Computational notebook: a nanobody against alpha-ribazole phosphatase

The surface covered here is a mostly helical face of the target with a greasy middle. Isoleucine, leucine, methionine and phenylalanine side chains lie beside a lysine, and aspartates sit on loops at one edge. The target is alpha-ribazole phosphatase from Eubacteriales, and the binder is a nanobody, a single antibody domain that reaches its target largely through three loops, CDR1 to CDR3. Every structure and every outcome below is computed by a model; nothing has been measured in a laboratory.

Target sequence: MMIYLVRHGEIDTGKSKRYIGQVDLPLTSTGIEQTMKLRDRLAGVKLAGIYCSDLNRSFITAKIIALAHQISPVASVDLREISLGEWEGRSFEEIRRNFPVEFARRGANLAGYVPTGGESFADFSDRIMAAFNRLVAGTDGDLLFVGHAGVNRAIISHLLGMPLNNIFQICQDYACLNILCRDLCRDKERYRLKLLNSTEHLEF

Starting nanobody: QVQLQESGGGLVQAGGSLRLSCAVSGIPTSSATNYWYRQAPGKQRELVAIILPSGITVYADSAKGRFTISRDNTKNTVYLQMDNLKPEDTAVYYCNAFYEHREYWGQGTQVTVSS

Predicted structure:
């Protein structure tokens, strides 16, 4: 079983890095272009299912890819990006300046820290892996997940046994492609990472 | 209450043109992503065209160059101009919108292209 895991196309986060989380930002025109190139790269793949979150950037990316397939995407709230609560929409610098203790606490314990109204990475990873495992078990054939950077990082880090505090060591560029191979060997699931953060389709 | 109502379908000769309309109420077309789908007899429903709130349009290969999705935000209406119609374009055409995490469907309008 092949599992294709992609990140949505480019969104406009402004000139400085911002905590986006579940803020429902649209794709840019560049993001649409990237998504069309991703569609073309995946057009020859036979898919049994296409899954995405219900956030607009994920849903429209999935819809554009589906133009080359005979499958409608299925959106799930359980595949949403990490909720960052009251940090959403604010720049890293703004949070560092106005909430320096909270900023440092999260930096010291990425896995366990919970922004007010949001999720820890540990709780987020549990939510994502529960949804991922359910959808994989419920489908016979190759799958596409149109995820978010955090979602893809959570899946890849979990399947490779990486500590959650290292999750940002996994690069996830806009419209990147990752490929996992799932094998049932002696009734045990085994995942292999075959491709990480490929953007080769964006160069053509 | 959100409602999408298609109109403009009918019987047309191959090589002809039709313009489908989707009257949208309850959500603004300026802020929604709007789609046209079609479902031919015995086939699965397929996406034909997309128009984003920004006005960017995307088409399936089968529609590119022949179909044009557009909208009039002052009338809150989405259109599909279909030119050079082929018998393979025979289907029920559905208007669809995505707005605030929800997907909405119209009832569909039949397009029949005779050879």

Residues are numbered sequentially along each chain, not by an antibody scheme. In the starting model, binder I50, L52 and V58 from CDR2 cover target I32, M36, I60, I64 and L67. Binder Y35 (CDR1) and the framework residues Y37 and L47 lie against target K63. From CDR3, binder F98 rests on target N56 and F59, H101 reaches target D24 and D54, and E103 forms a salt bridge with target K63. Each step below changes the working design, meaning the best design so far.

1. Step 1 combines V58->I in CDR2 with E100->D in CDR3. The pair is predicted to be advantageous, by a plain margin, and both mutations enter the working design. Binder V58 touches target M36, I64 and L67, and I58 touches the same three. Isoleucine is slightly larger and equally greasy, so it may fill this hydrophobic patch a little better. Residue 100 has no steady target contact before or after, and D keeps the negative charge of E. The two changes are not separated, so neither can claim the gain.

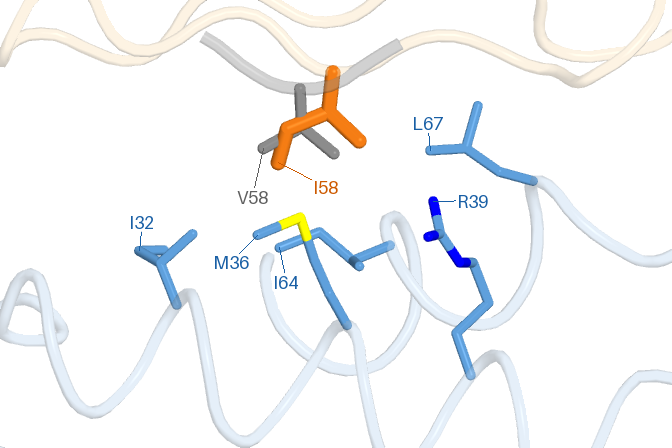
V58->I beside target I32, M36, R39, I64 and L67, with the old side chain in gray, the new one in orange and the target residues in blue. Only one of the repeated predictions is pictured each time, with dashes for its possible hydrogen bonds; the description keeps to bonds found in a majority of the models.

2. Step 2 makes one mutation, T33->S in CDR1. It is computed to be favorable, with a large gain, and S33 joins I58 and D100 in the working design. The contacts do not explain the size of the effect. Binder T33 only grazes target N56 and I60, and S33 keeps just the light touch on I60. Serine retains the hydroxyl and drops a methyl group, so a smaller side chain may simply suit this spot, but that is a tentative reading.

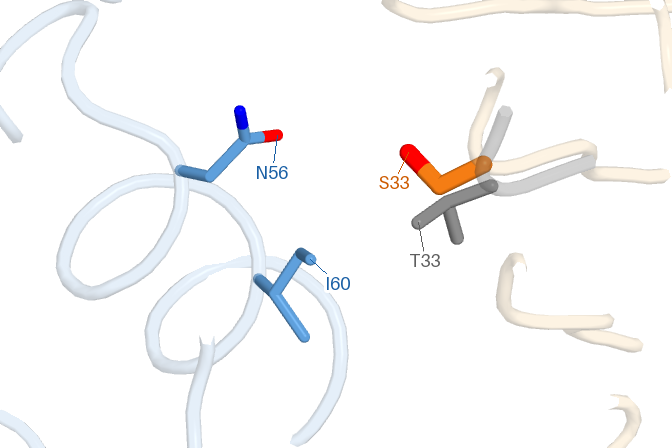
T33->S near target N56 and I60.

3. Step 3 pairs I58->L in CDR2 with F98->A in CDR3. Together they are predicted to be damaging, to a plain degree, and the working design stays as it was. Binder I58 lies on target I64 and L67; L58 lies on M36 and I64 instead. Binder F98 covers target D54, N56 and F59, whereas A98 keeps only F59. H101 picks up a contact with target L55. Losing the broad aromatic ring probably costs contact area, though the pair leaves the share of each mutation open.

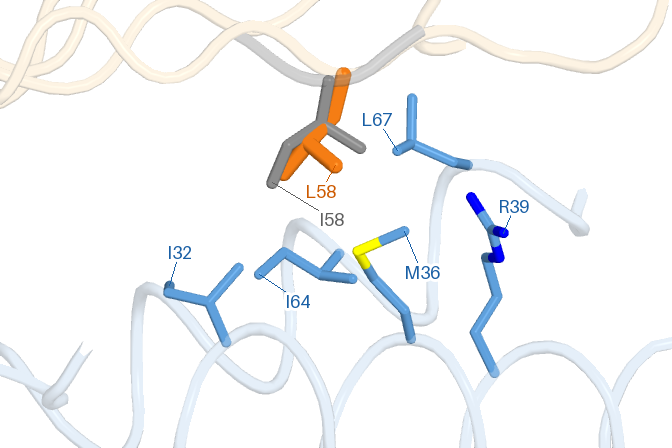
I58->L beside target I32, M36, R39, I64 and L67.

4. Step 4 tries I58->V with Y59->F, neighbors in CDR2. The pair is predicted to be tolerated, scarcely different from the working design, which is kept. Binder V58 sits on target M36 and L67, where I58 sits on I64 and L67, so a greasy contact survives. F59 brushes target R39 and L67 just as Y59 does. The tyrosine hydroxyl makes no recorded target contact here, which may be why its removal passes quietly.

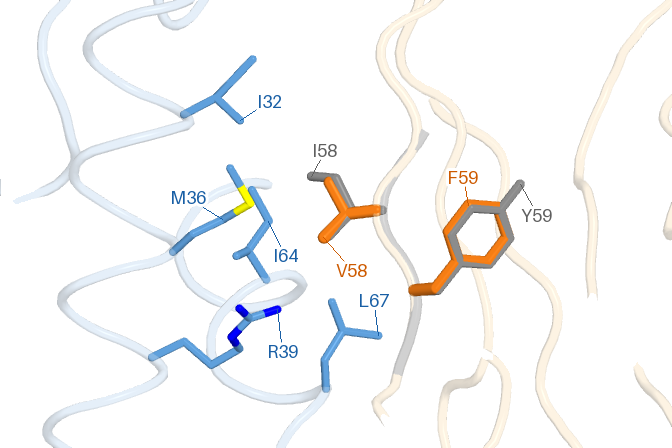
I58->V and Y59->F around target I32, M36, R39, I64 and L67.

5. Step 5 joins I56->V and Y59->Q, both in CDR2. This combination, too, is computed to be neutral, and the working design does not change. Binder I56 lightly touches target I32, a contact V56 no longer holds steadily. Y59 grazes target R39 and L67; Q59 grazes only L67. Both positions contribute little contact to begin with, so they probably have room for modest changes.

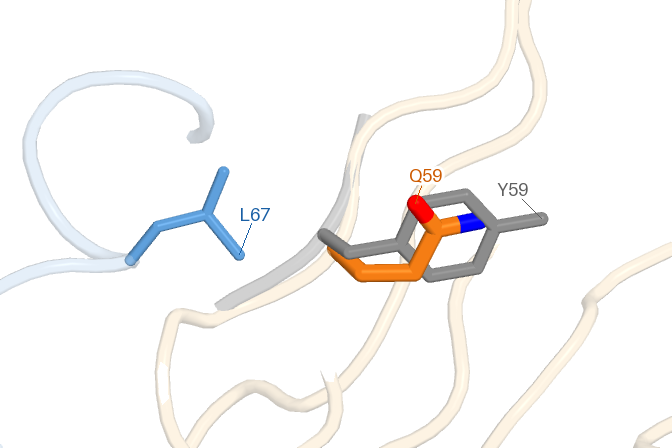
Y59->Q near target L67.

6. In step 6, I58->L in CDR2 comes with H101->L in CDR3. The outcome is predicted to be strongly damaging, and neither mutation is kept. Binder H101 contacts target D24 and D54, and its side chain hydrogen-bonds to the backbone of D54. L101 rests on D24 and L55 without that bond. Leucine cannot hydrogen-bond through its side chain, a likely handicap beside aspartates. L58 again touches target M36 and I64, while Y35 loses F59 and F98 loses D54. The two mutations remain entangled.

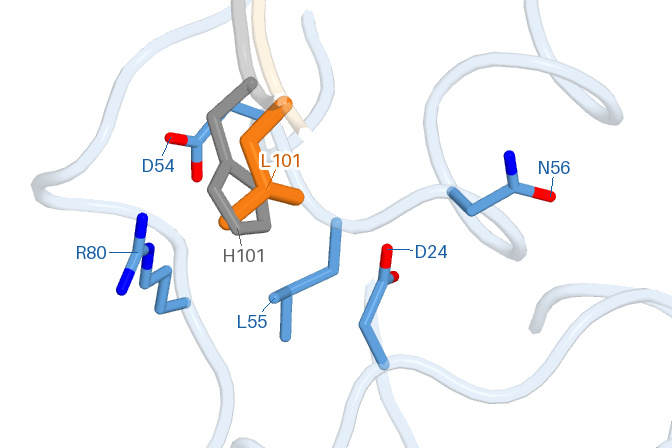
H101->L near target D24, D54, L55, N56 and R80.

7. Step 7 places S33->N in CDR1 alongside I58->G in CDR2. The pair is computed to be highly unfavorable, so the working design stands. Binder N33 gains a hydrogen bond to target N56, which S33 lacks. Meanwhile G58 has only a faint touch on target L67, where I58 also covers I64. Glycine has no side chain to fill the greasy patch, a plausible part of the loss. Contacts from Y35 to target F59, and from F98 and H101 to target D54, vanish as well. A new hydrogen bond does not rescue the pair.

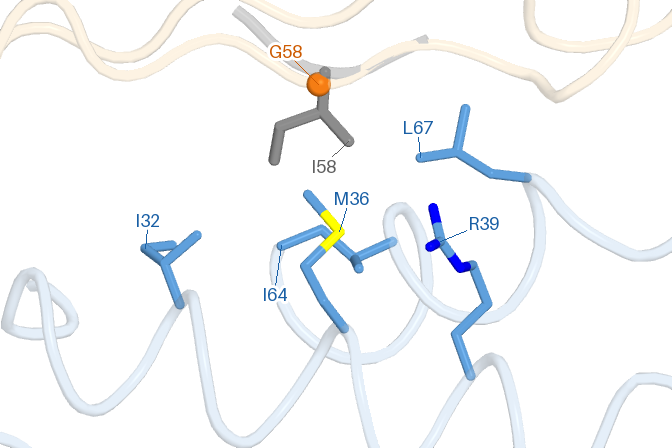
I58->G beside target I32, M36, R39, I64 and L67.

8. Step 8 is the single mutation I50->R in CDR2. It is predicted to be severely damaging, and I50 remains. In the working design, binder I50 lies against target K63, I64 and L67. The model cannot place the R50 variant reliably, so its new contacts cannot be read. Arginine puts a positive charge where a greasy side chain meets two greasy residues and a lysine of the same charge, which likely disfavors it.

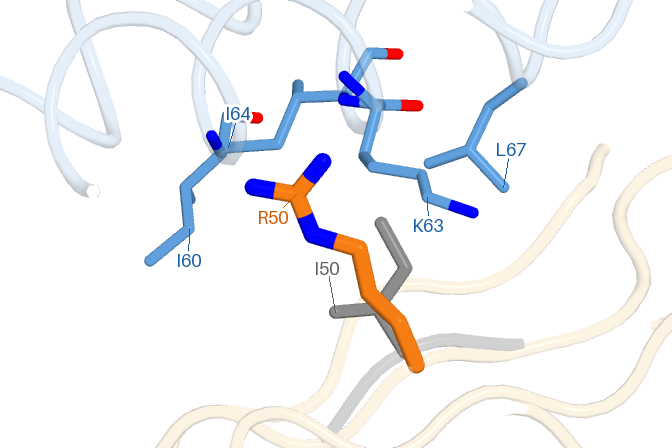
I50->R, with the variant laid onto the earlier design's pose, near target I60, K63, I64 and L67.

9. Step 9 introduces two tryptophans, S33->W in CDR1 and Y59->W in CDR2. A large loss is predicted, and the working design is retained. Binder S33 lightly touches target I60, and Y59 lightly touches R39 and L67. With both tryptophans present, the model offers no dependable arrangement. Their bulk may be hard to fit where small or light contacts stood, but the pair cannot show which one matters more.

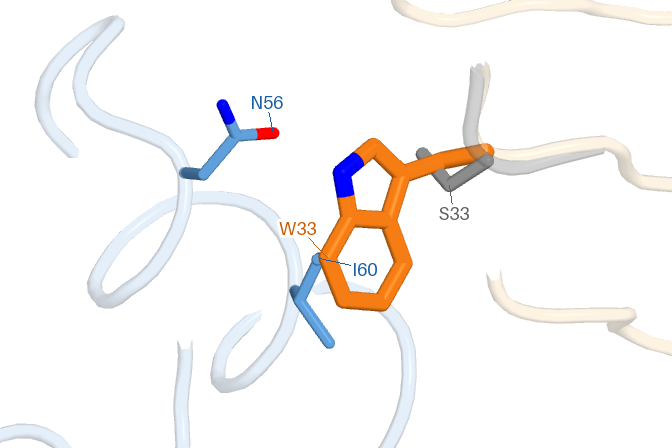
S33->W, with the variant laid onto the earlier design's pose, near target N56 and I60.

10. Step 10 tests S33->E in CDR1 with I58->R in CDR2. The combination is computed to be strongly unfavorable and is not carried forward. Binder S33 has its slight touch on target I60, and I58 covers I64 and L67. The variant's placement is too uncertain to list replacement contacts. Putting charged side chains beside these greasy target residues is a probable source of trouble, with the blame undivided.

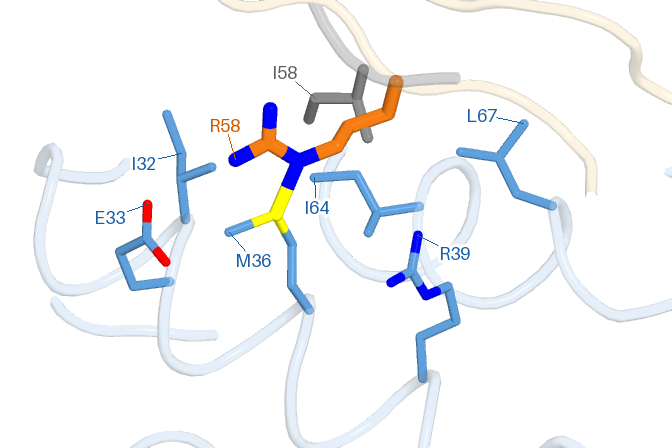
I58->R near target I32, E33, M36, R39, I64 and L67.

11. Step 11 changes only Y35->L in CDR1. The mutation is predicted to be very damaging, so Y35 stays. Binder Y35 spans target F59 and K63, while L35 keeps K63 alone. Other binder residues shift too: I56 gains target S29 and I58 gains I32, but I50 loses L67, F98 loses D54, and N96 loses its hydrogen bond to K63. Leucine lacks the aromatic ring that meets F59, which may be why the gains elsewhere do not compensate.

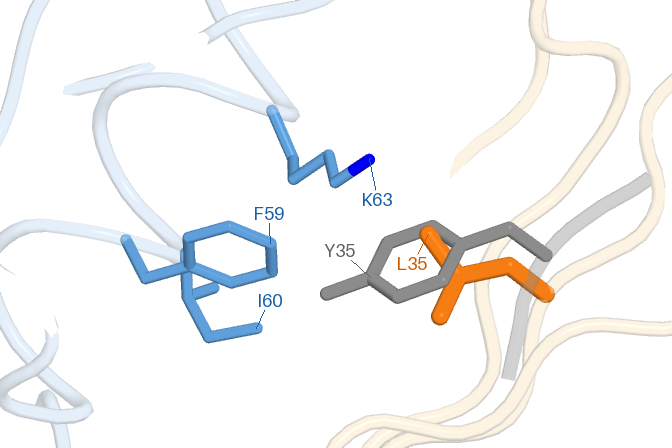
Y35->L beside target F59, I60 and K63.

12. Step 12 couples L52->R in CDR2 with F98->L in CDR3. Their joint effect is predicted to be heavily damaging, and the working design holds. Binder L52 rests on target I32 and I60, and F98 on D54, N56 and F59. No trustworthy pose emerges for the variant. R52 would set a charge against two isoleucines, an unfavorable match by polarity, but the L98 change is present too and the test does not separate them.

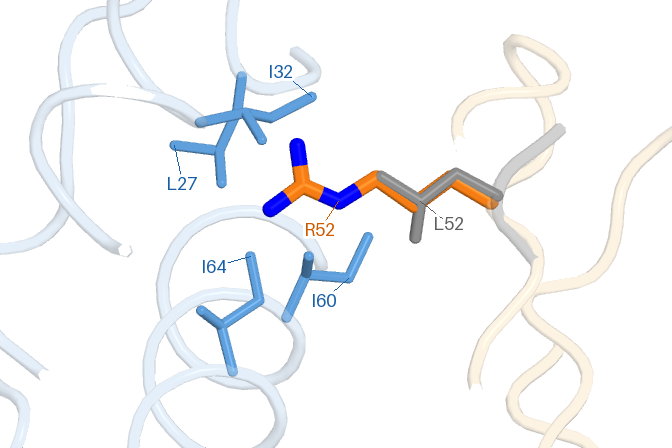
L52->R, with the variant laid onto the earlier design's pose, near target L27, I32, I60 and I64.

13. Step 13 brings I58->V in CDR2 together with F98->I in CDR3. This pair is computed to be far less favorable than the working design, which continues unchanged. V58 touches target M36 and L67, as it does in step 4, where it is tolerated beside F59. I98 touches target F59 and K63 but gives up D54 and N56, and Y35 loses F59. That comparison points suspicion at the loss of the F98 ring, without proving it.

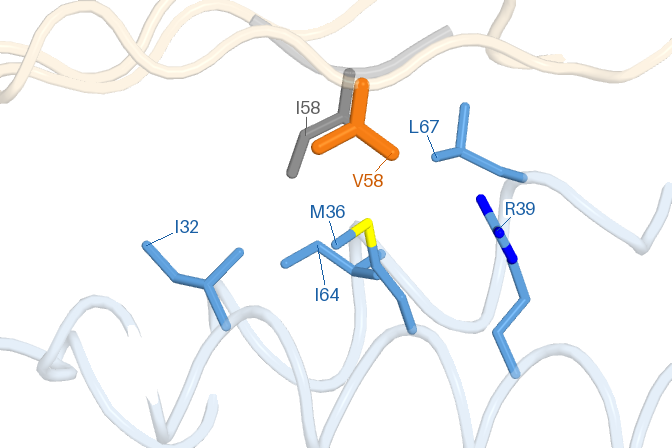
I58->V beside target I32, M36, R39, I64 and L67.

14. Step 14 sets L52->I in CDR2 with E103->Y in CDR3. It is predicted to be greatly damaging, and both original residues are kept. Binder L52 covers target I32 and I60; E103 touches F59 and forms a salt bridge with K63. The variant has no settled pose to compare. Tyrosine does not carry glutamate's negative charge, so it cannot replace that salt bridge, a likely cost. Whether I52 adds to the harm is unresolved.

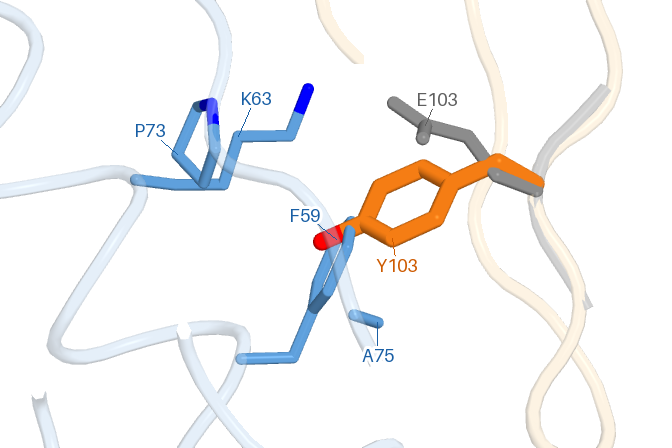
E103->Y, with the variant laid onto the earlier design's pose, near target F59, K63, P73 and A75.

15. Step 15 is N96->Q in CDR3, alone. It is predicted to be tolerated, with essentially no change, and N96 is left in place. Both N96 and Q96 hydrogen-bond to target K63. They share the same amide group, and Q is one carbon longer, which probably explains the easy swap. The E103 salt bridge with K63 is missing from this model, yet the predicted outcome barely moves, so one lost contact need not decide the result.

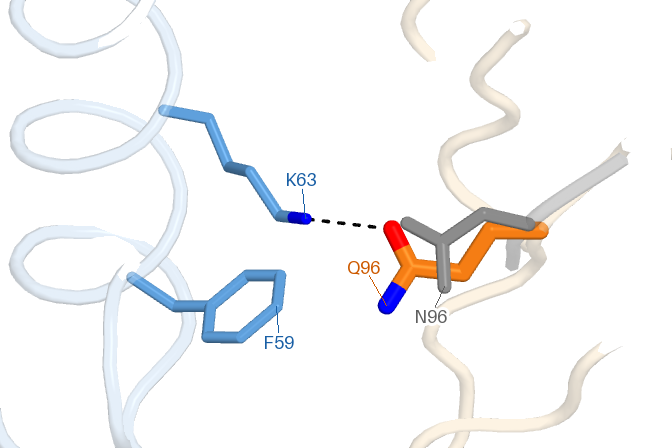
N96->Q near target F59 and K63.

16. Step 16 combines Y35->W in CDR1 with I56->A in CDR2. The result is computed to be deeply unfavorable, and the working design persists. The whole binder shifts on the target. W35 meets target I60 instead of F59 and K63, and A56 lightly touches S29 instead of I32. Y37 loses its hydrogen bond to K63, and L47 loses K63 and L67. Y37 gains L67, Q44 gains Q70 and I50 gains I32. Tryptophan is aromatic but larger, so its size may contribute to the shift.

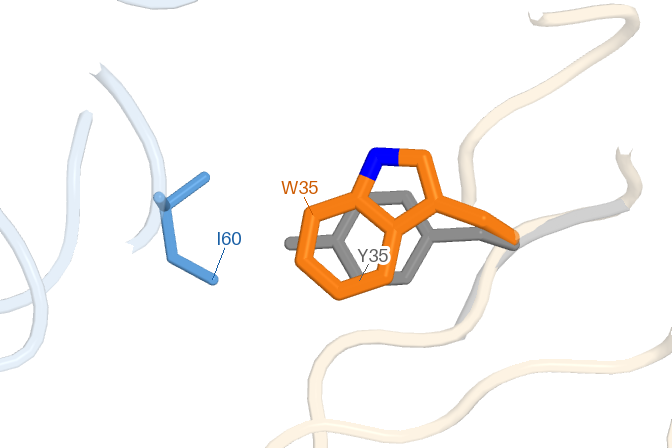
Y35->W near target I60, with the old binder laid onto the new pose.

17. Step 17 makes I50->W and Y59->R, both in CDR2. The two are predicted to be badly damaging together, and neither is adopted. Binder I50 covers target K63, I64 and L67, and Y59 brushes R39 and L67. The variant's position is not predicted with confidence. W50 is much bulkier than isoleucine, and R59 brings a positive charge near target R39; either could hurt.

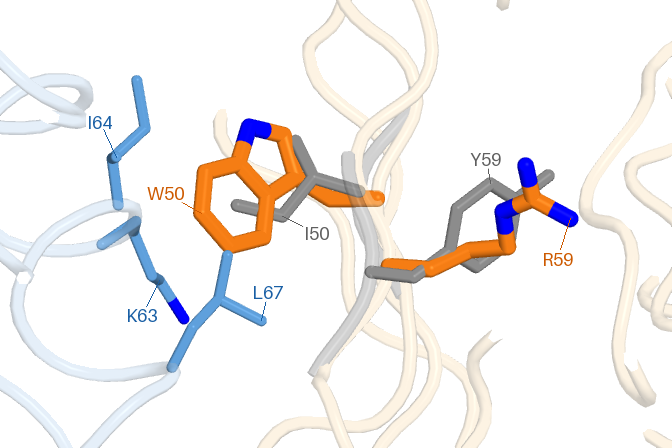
I50->W and Y59->R, with the variant laid onto the earlier design's pose, near target K63, I64 and L67.

18. Step 18 alters CDR3 twice, with F98->I and H101->P. A large drop is predicted, and the working design is unchanged. Binder F98 lies on target D54, N56 and F59, while H101 contacts D24 and D54 and bonds to the D54 backbone. The variant lacks a reliable pose. P101 has no side-chain group for that hydrogen bond, and I98 has no aromatic ring, so both changes are plausible contributors.

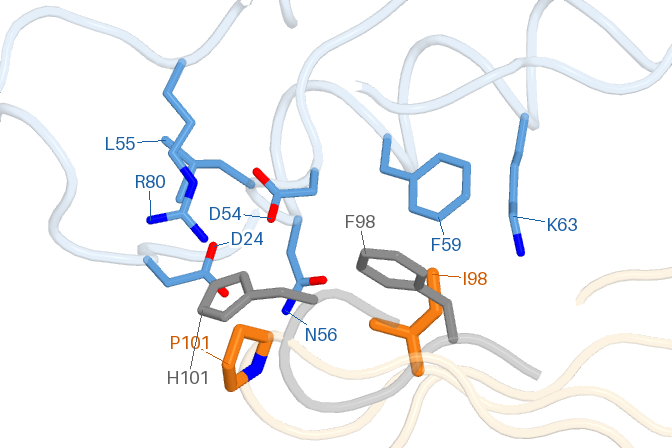
F98->I and H101->P near target D24, D54, L55, N56, F59, K63 and R80.

The best design overall is the one from step 2, carrying V58->I, E100->D and T33->S. It is predicted to be far better than the starting nanobody.

Final design: QVQLQESGGGLVQAGGSLRLSCAVSGIPTSSASNYWYRQAPGKQRELVAIILPSGITIYADSAKGRFTISRDNTKNTVYLQMDNLKPEDTAVYYCNAFYDHREYWGQGTQVTVSS

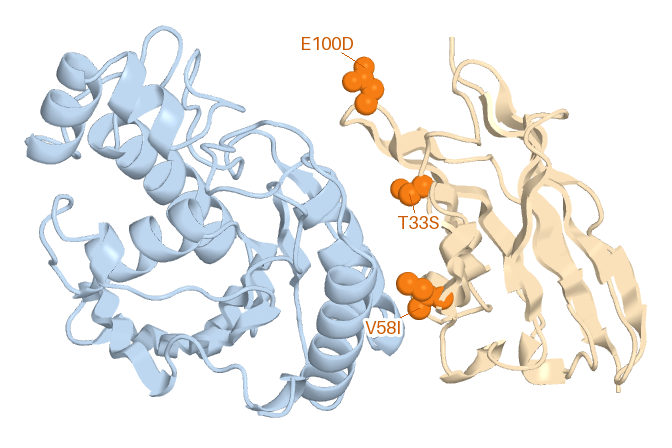
The whole final complex, with the target in pale blue, the binder in pale orange and the side chains that differ from the start as orange spheres.

What this target wants from a binder, as far as the predictions favor anything, is a greasy CDR2 held between polar and aromatic anchors. At binder position 50, isoleucine suits target I64 and L67; arginine alone is strongly disfavored, and tryptophan fails in a pair. Position 52 favors leucine against target I32 and I60, though its replacements are tested only in company. Position 58 favors isoleucine, with valine a plausible substitute; leucine, glycine and arginine appear only in losing pairs.

Around target F59 and K63, the predictions favor an aromatic side chain at 98 and specifically tyrosine at 35, since leucine there fails alone and tryptophan fails in a pair. An amide at 96 can hydrogen-bond to K63, with N and Q equally acceptable. Glutamate at 103 offers charge pairing with K63, but its importance is unsettled. Histidine at 101 supplies a hydrogen bond at target D54, and its replacements lose only alongside other mutations.

Position 33 favors small serine, for reasons the contacts leave unclear; N, W and E there all come in losing pairs. Positions 56 and 59 seem more forgiving of modest changes. The predictions advise against placing charge in the greasy CDR2 patch, adding bulk at 33 or 50, or trading away the aromatic rings that meet F59.